# Side-chain replacements in a nanobody designed against a molybdopterin synthase subunit

The target was the molybdopterin synthase sulfur carrier subunit from Alteromonadaceae.

Target sequence: MKITIKTFAQTREITKTPSLELDVEEKATVASVMAKLQERDENWSLALDTSVLTACNHQLCEKDMVLCDGDEVAFFPPVTGG

Starting nanobody, numbered sequentially along the chain: EVQLLESGGGEVQPGGSLRLSCAASGFTFSSYAMSWYRQAPGKQREWVSVIYTLGGTEYAESVKGRFTISRDNAKNTLYLQMSSLRAEDTAVYYCAKLDLDVTDDYLNLEPYWGQGTLVTVKP

Folding the sequences together gives this model.
């Protein structure tokens, strides 16, 4: 199935990847997607090895959440805007 | 009119425990992720922990294994159980309702803050 990954703030700066489409196994979780992304390169490994929050379809979601085809997953630091 | 009222702060010796509470009103508590932040004197407010609407939890590395976040949706109350407290845990602790403001190219975490409760770990 296909999902869309979005990054913001420091996560975007480190990965240099604002958005990408990713092919994942059915019933993939946010956590399993993070593990797959961390194998992508050193920038993704560094970005996701720090404290990051996740959102699924524009709502904060836990990392054990099971994803569906066409879902959007965002990664961003727990820093408040300003 | 979101209102968040923290309580349970106080003075404690190193290695001690405290339980913080946050009474919430003015919104559907069960529909939002809730978080604790803290601010030590002279430092920026930093994230401590989050509890999601489905009950998942996450912690800052500095508190993992020592702090436990929980919520009681029937009482509209957020909790933080703190154990093995250290001097560096001294801070004002803030309850936060977390909202997202998201567009295609922009994401902003918009917390609504309580007044805070002071935790002092004696030297």
């Amino acid at each position: 199935m296909k999902i869309t990954i979005k990054t913001f703030a420091q996560t975007r700066e480190i990965t240099k990847t604002p958005s990408l489409e990713l092919d994942v196994e059915e019933k993939a979780t946010v956590a399993s997607v993070m593990a797959k992304l961390q194998e992508r390169d050193e920038n993704w490994s560094l970005a996701l090895d720090t404290s990051v929050l996740t959102a699924c379809n524009h709502q904060l979601c836990e990392k054990d959440m099971v994803l569906c085809d066409g879902d959007e997953v965002a990664f961003f630091p727990p820093v408040t805007g300003g | 009119e979101v209102q968040l009222l923290e309580s349970g702060g106080g003075e404690v010796q190193p290695g001690g425990s405290l339980r913080l509470s946050c009474a919430a009103s003015g919104f559907t508590f069960s529909s939002y992720a809730m978080s604790w932040y803290r601010q030590a004197p002279g430092k920026q407010r930093e994230w401590v922990s989050v509890i999601y609407t489905l009950g998942g939890t996450e912690y800052a590395e500095s508190v993992k294994g020592r702090f436990t976040i929980s919520r009681d949706n029937a009482k509209n109350t957020l909790y933080l159980q703190m154990s093995s407290l250290r001097a560096e845990d001294t801070a004002v602790y803030y309850c936060a309702k977390l909202d997202l403001d998201v567009t295609d190219d922009y994401l902003n975490l918009e917390p609504y803050w309580g007044q805070g409760t002071l935790v002092t770990v004696k030297p």

All structures and effects on binding were computed predictions, not measurements.

## 1. G55N

The replacement G55N, in CDR2 of the binder, raised computed binding. Like the glycine before it, the asparagine only grazed target E62, so local contacts did not explain the gain. A salt bridge appeared elsewhere, between binder D104 and target K6, which may indicate an indirect effect. This variant became the baseline, the design on which further replacements were made and against which they were judged.

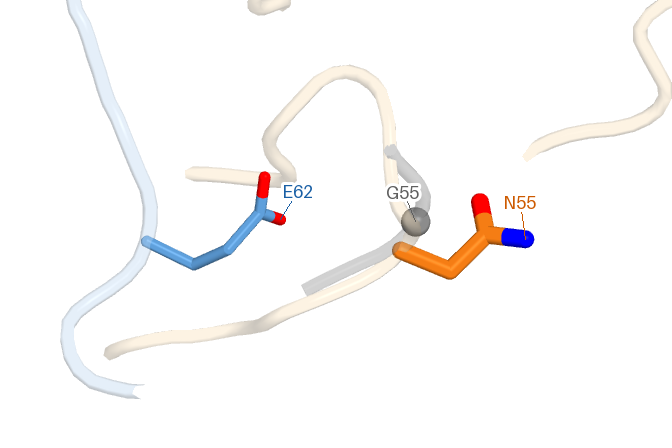
G55N beside target E62, with the old side chain in gray, the new one in orange and the target in blue. Only one of the repeated predictions is pictured each time, with dashes for its possible hydrogen bonds; some don't hold up in repeat predictions, and the text doesn't count them.

## 2. V102I

With V102I in CDR3, computed binding stayed about level. The valine had rested against target H58, and the isoleucine, one carbon larger, reached target F8 as well. Binder L109 also gained contact with target T80. The added packing brought no clear benefit, and the baseline kept its valine.

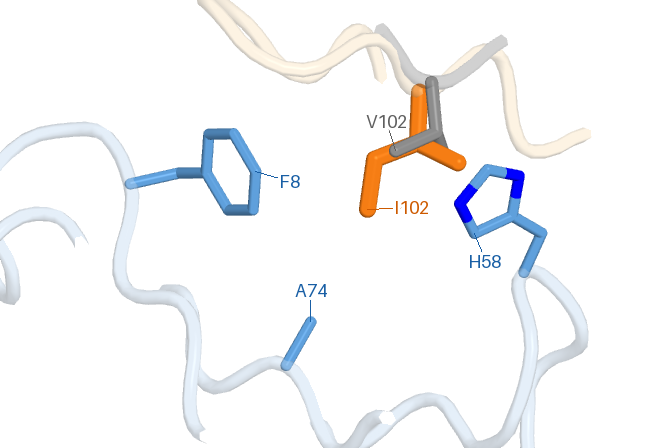
V102I with target F8, H58 and A74.

## 3. E58T

The CDR2 replacement E58T left computed binding essentially unchanged. The glutamate had formed a salt bridge with target K63, whereas the shorter, neutral threonine hydrogen-bonded to that lysine and lay against target S51. Binder Y52 also gained a hydrogen bond to the backbone of target T54. The new interactions may have roughly offset the lost charge pair, and the variant was not adopted.

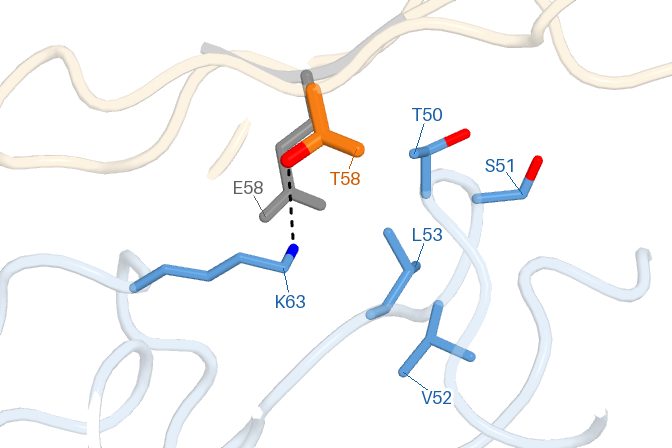
E58T with target T50, S51, V52, L53 and K63.

## 4. V102I, Y106R and P111I

Computed binding went up when V102I, Y106R and P111I were combined in CDR3. Binder I102 again met target F8 and H58, now adding a hydrogen bond from its own backbone to H58. The arginine at 106 only brushed target F8, as the tyrosine had, and the isoleucine at 111 gave up the proline's contact with target T80. Elsewhere, binder Y52 bonded to the backbone of target T54, while binder D104 lost its salt bridge to target K6.

V102I alone had made little difference, so the gain probably needed at least one of its partners, but no single replacement could be credited. All three entered the baseline.

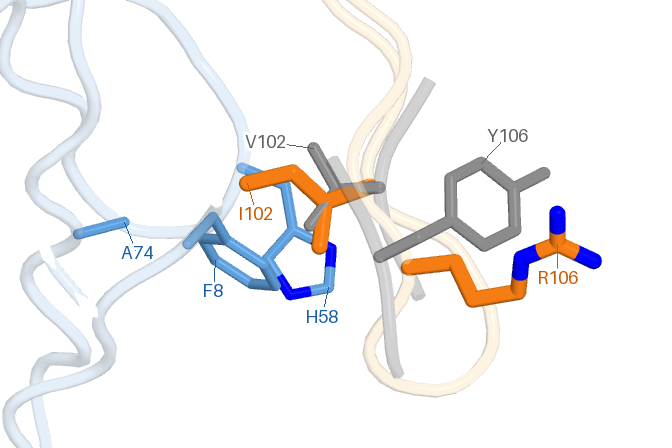
V102I and Y106R with target F8, H58 and A74.

## 5. D105W

Introducing D105W into CDR3 lowered computed binding. In the baseline, the aspartate formed salt bridges with target K6 and R12. The tryptophan, large and uncharged, made only glancing contact with target F8 and R12, and the bond from binder Y52 to target T54 disappeared. This basic patch appeared to be better served by a carboxylate than by aromatic bulk, and the aspartate was retained.

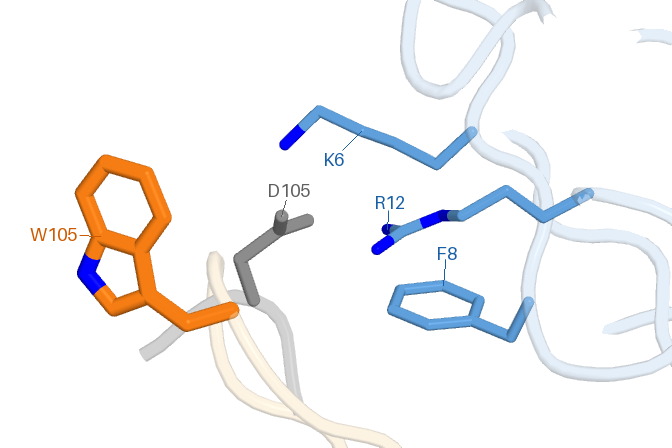
D105W with target K6, F8 and R12.

## 6. G56R, R106F and L109M

A variant carrying G56R in CDR2 with R106F and L109M in CDR3 sent computed binding sharply down. Locally, contacts seemed to improve. Binder R56 lay along target E62, which the glycine had hardly reached, and formed a salt bridge with target D64. The methionine at 109 settled against target L53, where the leucine had been loose, while position 106 remained at the fringe of target F8.

However, binder A33 parted from target L60, binder V50 from target L53, and binder Y52 from the backbone of target T54. Accommodating the longer side chains may have disturbed this central region, although the responsible replacement was not isolated. None was kept.

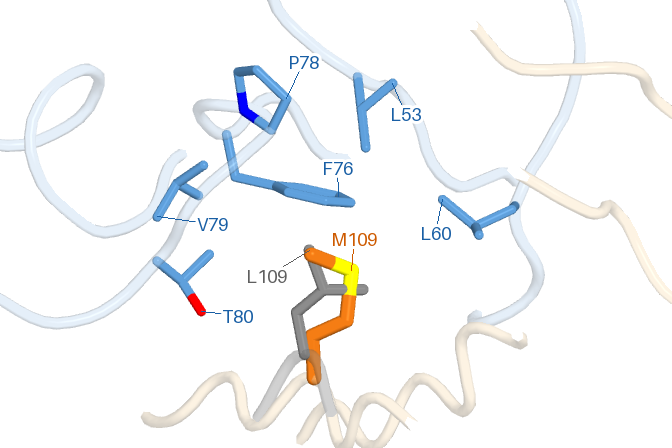
L109M with target L53, L60, F76, P78, V79 and T80.

## 7. V50L, Y52F and L107F

Computed binding fell steeply with V50L and Y52F in CDR2 and L107F in CDR3. The leucine at 50 failed to keep the valine's contact with target L53. The phenylalanine at 52 still covered target L60, C61 and E62, but lacked the hydroxyl that had bonded to the backbone of target T54. Binder F107 retained target F8 and F76 and extended to T80.

The nanobody also moved on the target. Despite some new contacts, it lost those of binder A33, L54 and L100 with target L60, E62 and Q59, respectively, and binder D104 came near the similarly negative target E72. The loss plausibly reflected this wider rearrangement, and the baseline stood.

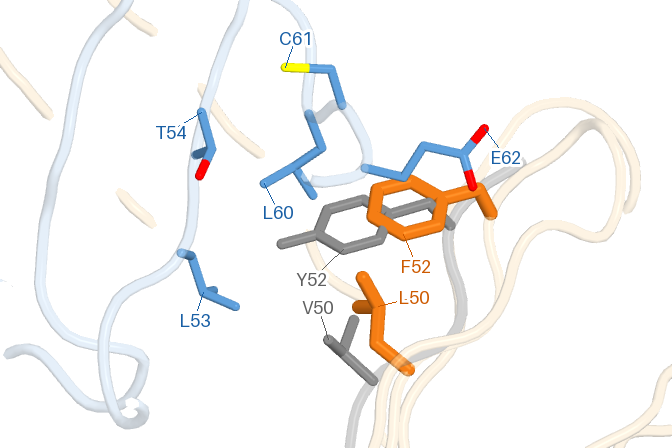
Y52F and V50L with target L53, T54, L60, C61 and E62.

## 8. A33I, T53D and L107I

Together, A33I in CDR1, T53D in CDR2 and L107I in CDR3 produced a large drop in computed binding. Both isoleucines kept their predecessors' partners: target L60 for position 33, and target F8 and F76 for position 107. The aspartate lost the threonine's faint contact with target E62, perhaps through charge repulsion.

Binder Y52 lost its hold on target T54 and L60, and binder V50 separated from target L53. One possibility was that the extra bulk at 33 wedged its neighbours away, but the three effects could not be separated. The variant was discarded.

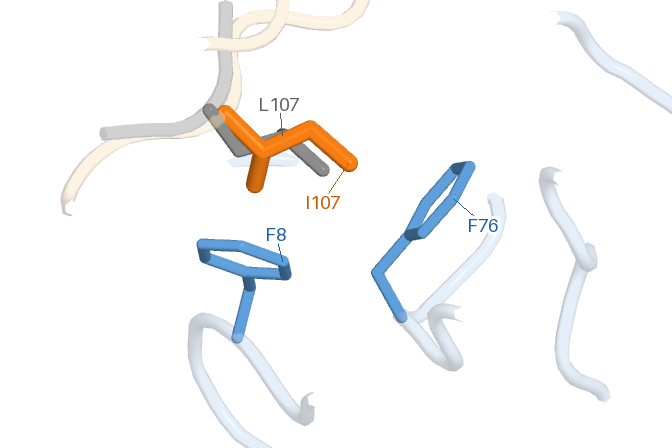
L107I with target F8 and F76.

## 9. I111F

After I111F in CDR3, computed binding went down. The isoleucine had made no consistent contact, whereas the aromatic ring leaned on target V79 and T80. At the same time, the hydrogen bond between binder Y52 and target T54 was lost. New packing on the target's C-terminal loop may thus have come at the expense of fit elsewhere, and isoleucine stayed in the baseline.

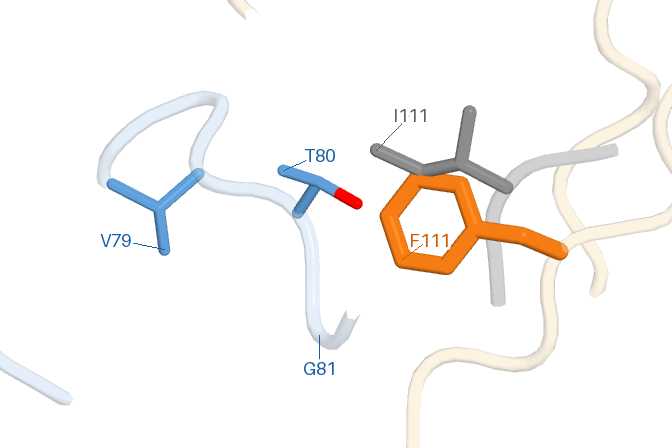
I111F with target V79, T80 and G81.

## 10. L54R, D105Q and L107F

Combining L54R in CDR2 with D105Q and L107F in CDR3 reduced computed binding. The arginine kept the leucine's contact with target E62, added a backbone hydrogen bond to it and reached target M65. The phenylalanine extended beyond target F8 and F76 to G81 and G82.

The neutral glutamine, however, gave up the salt bridges to target K6 and R12, and binder Y52 no longer bonded to target T54. As with D105W, losing the charge was a plausible cause, though here it was not tested alone. The baseline was unchanged.

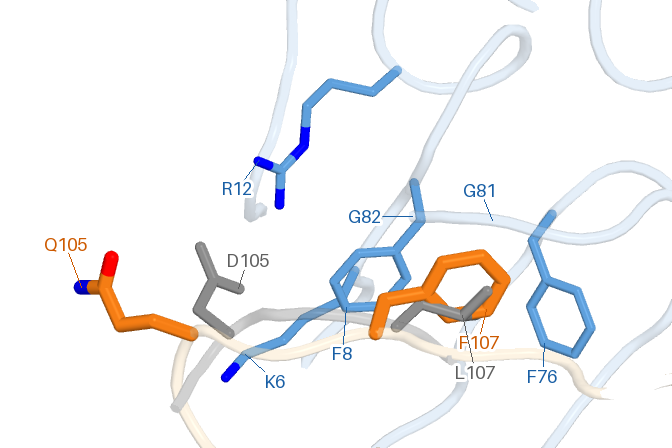
L107F and D105Q with target K6, F8, R12, F76, G81 and G82.

## 11. L107Y

Computed binding declined with the CDR3 replacement L107Y. The tyrosine preserved the leucine's contacts with target F8 and F76, added H58 and A74, and hydrogen-bonded to target E72. Yet binder I102 lost contact with target F8, and binder Y52 lost its bond to target T54. The ring may have competed for a surface that a neighbouring side chain already occupied, and leucine was kept.

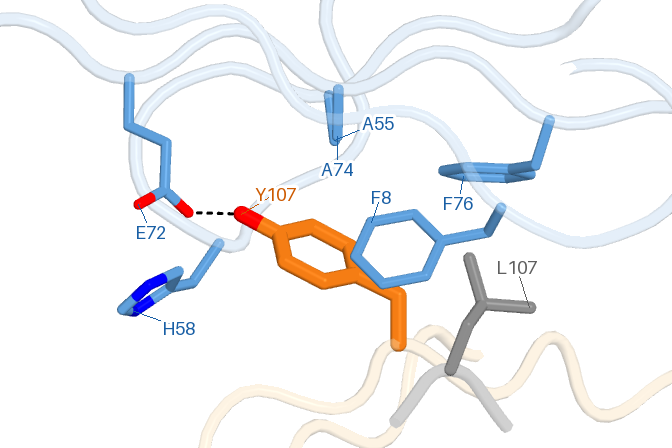
L107Y with target F8, A55, H58, E72, A74 and F76.

## 12. L100I

L100I, in CDR3, made no appreciable difference to computed binding. The isoleucine maintained the leucine's contacts with target Q59, L60 and F76 and also touched H58. This largely hydrophobic site seemed to accept either branching pattern, and the baseline remained as it was.

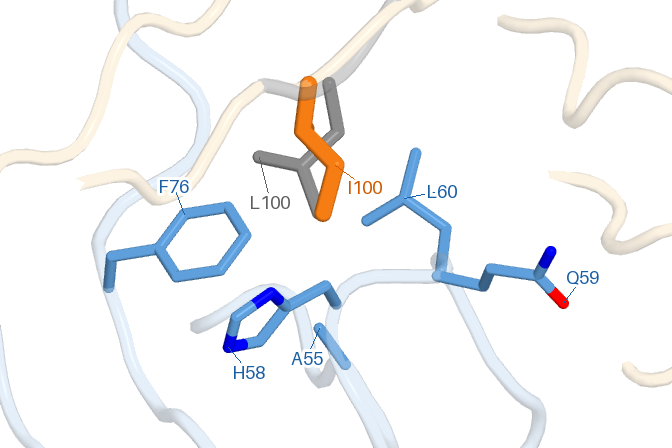
L100I with target A55, H58, Q59, L60 and F76.

## 13. I102Y

Computed binding held steady when I102Y was made in CDR3. The tyrosine retained the contacts with target F8 and H58, including the main-chain hydrogen bond to H58. It also reached target A74 and E72, hydrogen-bonding to the latter. The position evidently had room for a ring, but the new bond may only have repaid the cost of stripping water from the polar groups. The replacement was not carried forward.

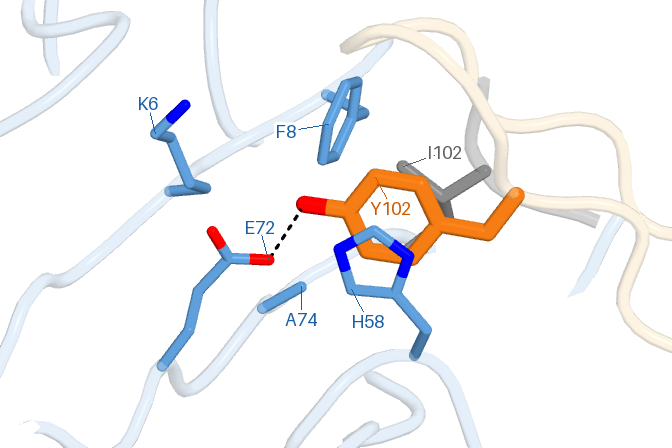
I102Y with target K6, F8, H58, E72 and A74.

## 14. Y52D

The CDR2 replacement Y52D brought computed binding down. The tyrosine had spread across target L60, C61 and E62 while bonding to the backbone of T54; the aspartate offered only a hydrogen bond to the backbone of target E62. Binder V50, L54 and L100 also lost contacts, although binder W47, E58 and D104 gained others. A small charged group apparently could not substitute for the ring and its hydroxyl, and the tyrosine remained.

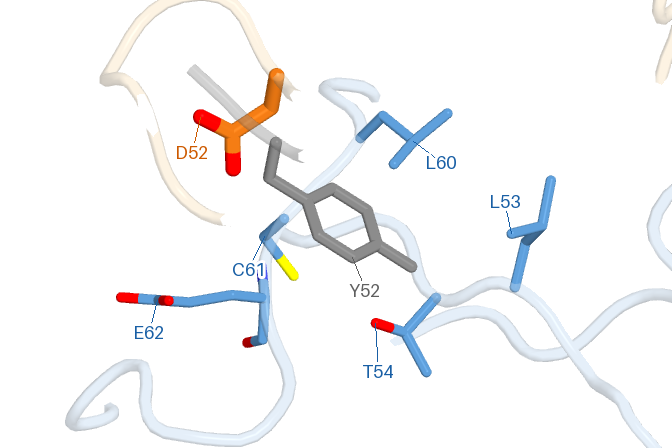
Y52D with target L53, T54, L60, C61 and E62.

## 15. L100I, L107I and L109V

With L100I, L107I and L109V together in CDR3, computed binding dropped markedly. Binder I100 gained target H58 but lost F76, binder I107 kept target F8 and F76, and binder V109 sat more closely against target V79 than the leucine had. Binder D105 added a backbone hydrogen bond to target R12, while the links from binder V50 to target L53 and from binder Y52 to target T54 broke.

Because L100I alone had been tolerated, the likelier cause lay in the other replacements or in the combination. Three side chains branching close to the backbone may have reshaped the loop. The baseline kept its leucines.

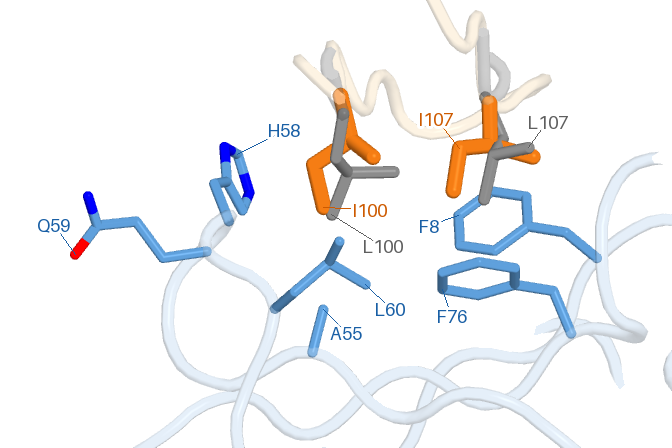
L100I and L107I with target F8, A55, H58, Q59, L60 and F76.

## 16. E58T

Made on the current baseline, E58T in CDR2 increased computed binding. The threonine stayed against target K63 but gave up the glutamate's salt bridge, so the contacts did not account for the gain. The same replacement had been neutral before V102I, Y106R and P111I were adopted, suggesting that its value depended on the rest of the binder. It was carried forward.

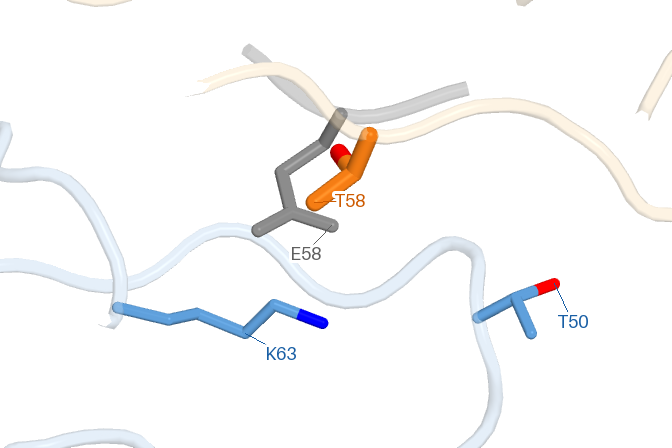
E58T with target T50 and K63.

## The final design and the target's preferences

The best design carried G55N, E58T, V102I, Y106R and P111I. Its computed binding was far above that of the starting nanobody, and its interface was predicted with confidence.

Final sequence: EVQLLESGGGEVQPGGSLRLSCAASGFTFSSYAMSWYRQAPGKQREWVSVIYTLNGTTYAESVKGRFTISRDNAKNTLYLQMSSLRAEDTAVYYCAKLDLDITDDRLNLEIYWGQGTLVTVKP

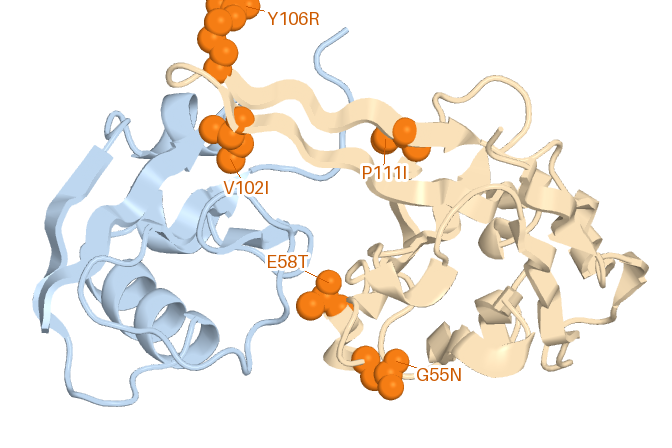
The whole final complex, with the target in pale blue, the binder in pale orange and side chains differing from the start as orange spheres.

The predictions favored a closely fitted hydrophobic centre, with binder A33, Y52, L98 and L100 around target L60 and binder V50 against target L53. Tyrosine suited position 52, supplying both a broad ring and a hydrogen bond to the backbone of target T54. That bond was absent whenever computed binding fell, although gaining it did not guarantee a rise.

Around target F8, H58 and F76, the models accepted leucine or isoleucine at binder position 100 and valine, isoleucine or tyrosine at 102. They preferred leucine at 107, though only tyrosine was tested there in isolation. Aspartate was favored at binder position 105, facing target K6 and R12, whereas threonine sufficed at 58, opposite target K63. Binder Y37, W47 and L109 completed the interface at target P78, and in the final model binder I111 met target T80.

The predictions argued against removing the charge at binder position 105 or the tyrosine at 52, and against aromatic rings at 107 or 111. Enlarging binder positions 33, 50 and 56 was also suspect, though tested only in combinations. Extra local contacts generally failed to raise computed binding when established ones were lost in exchange.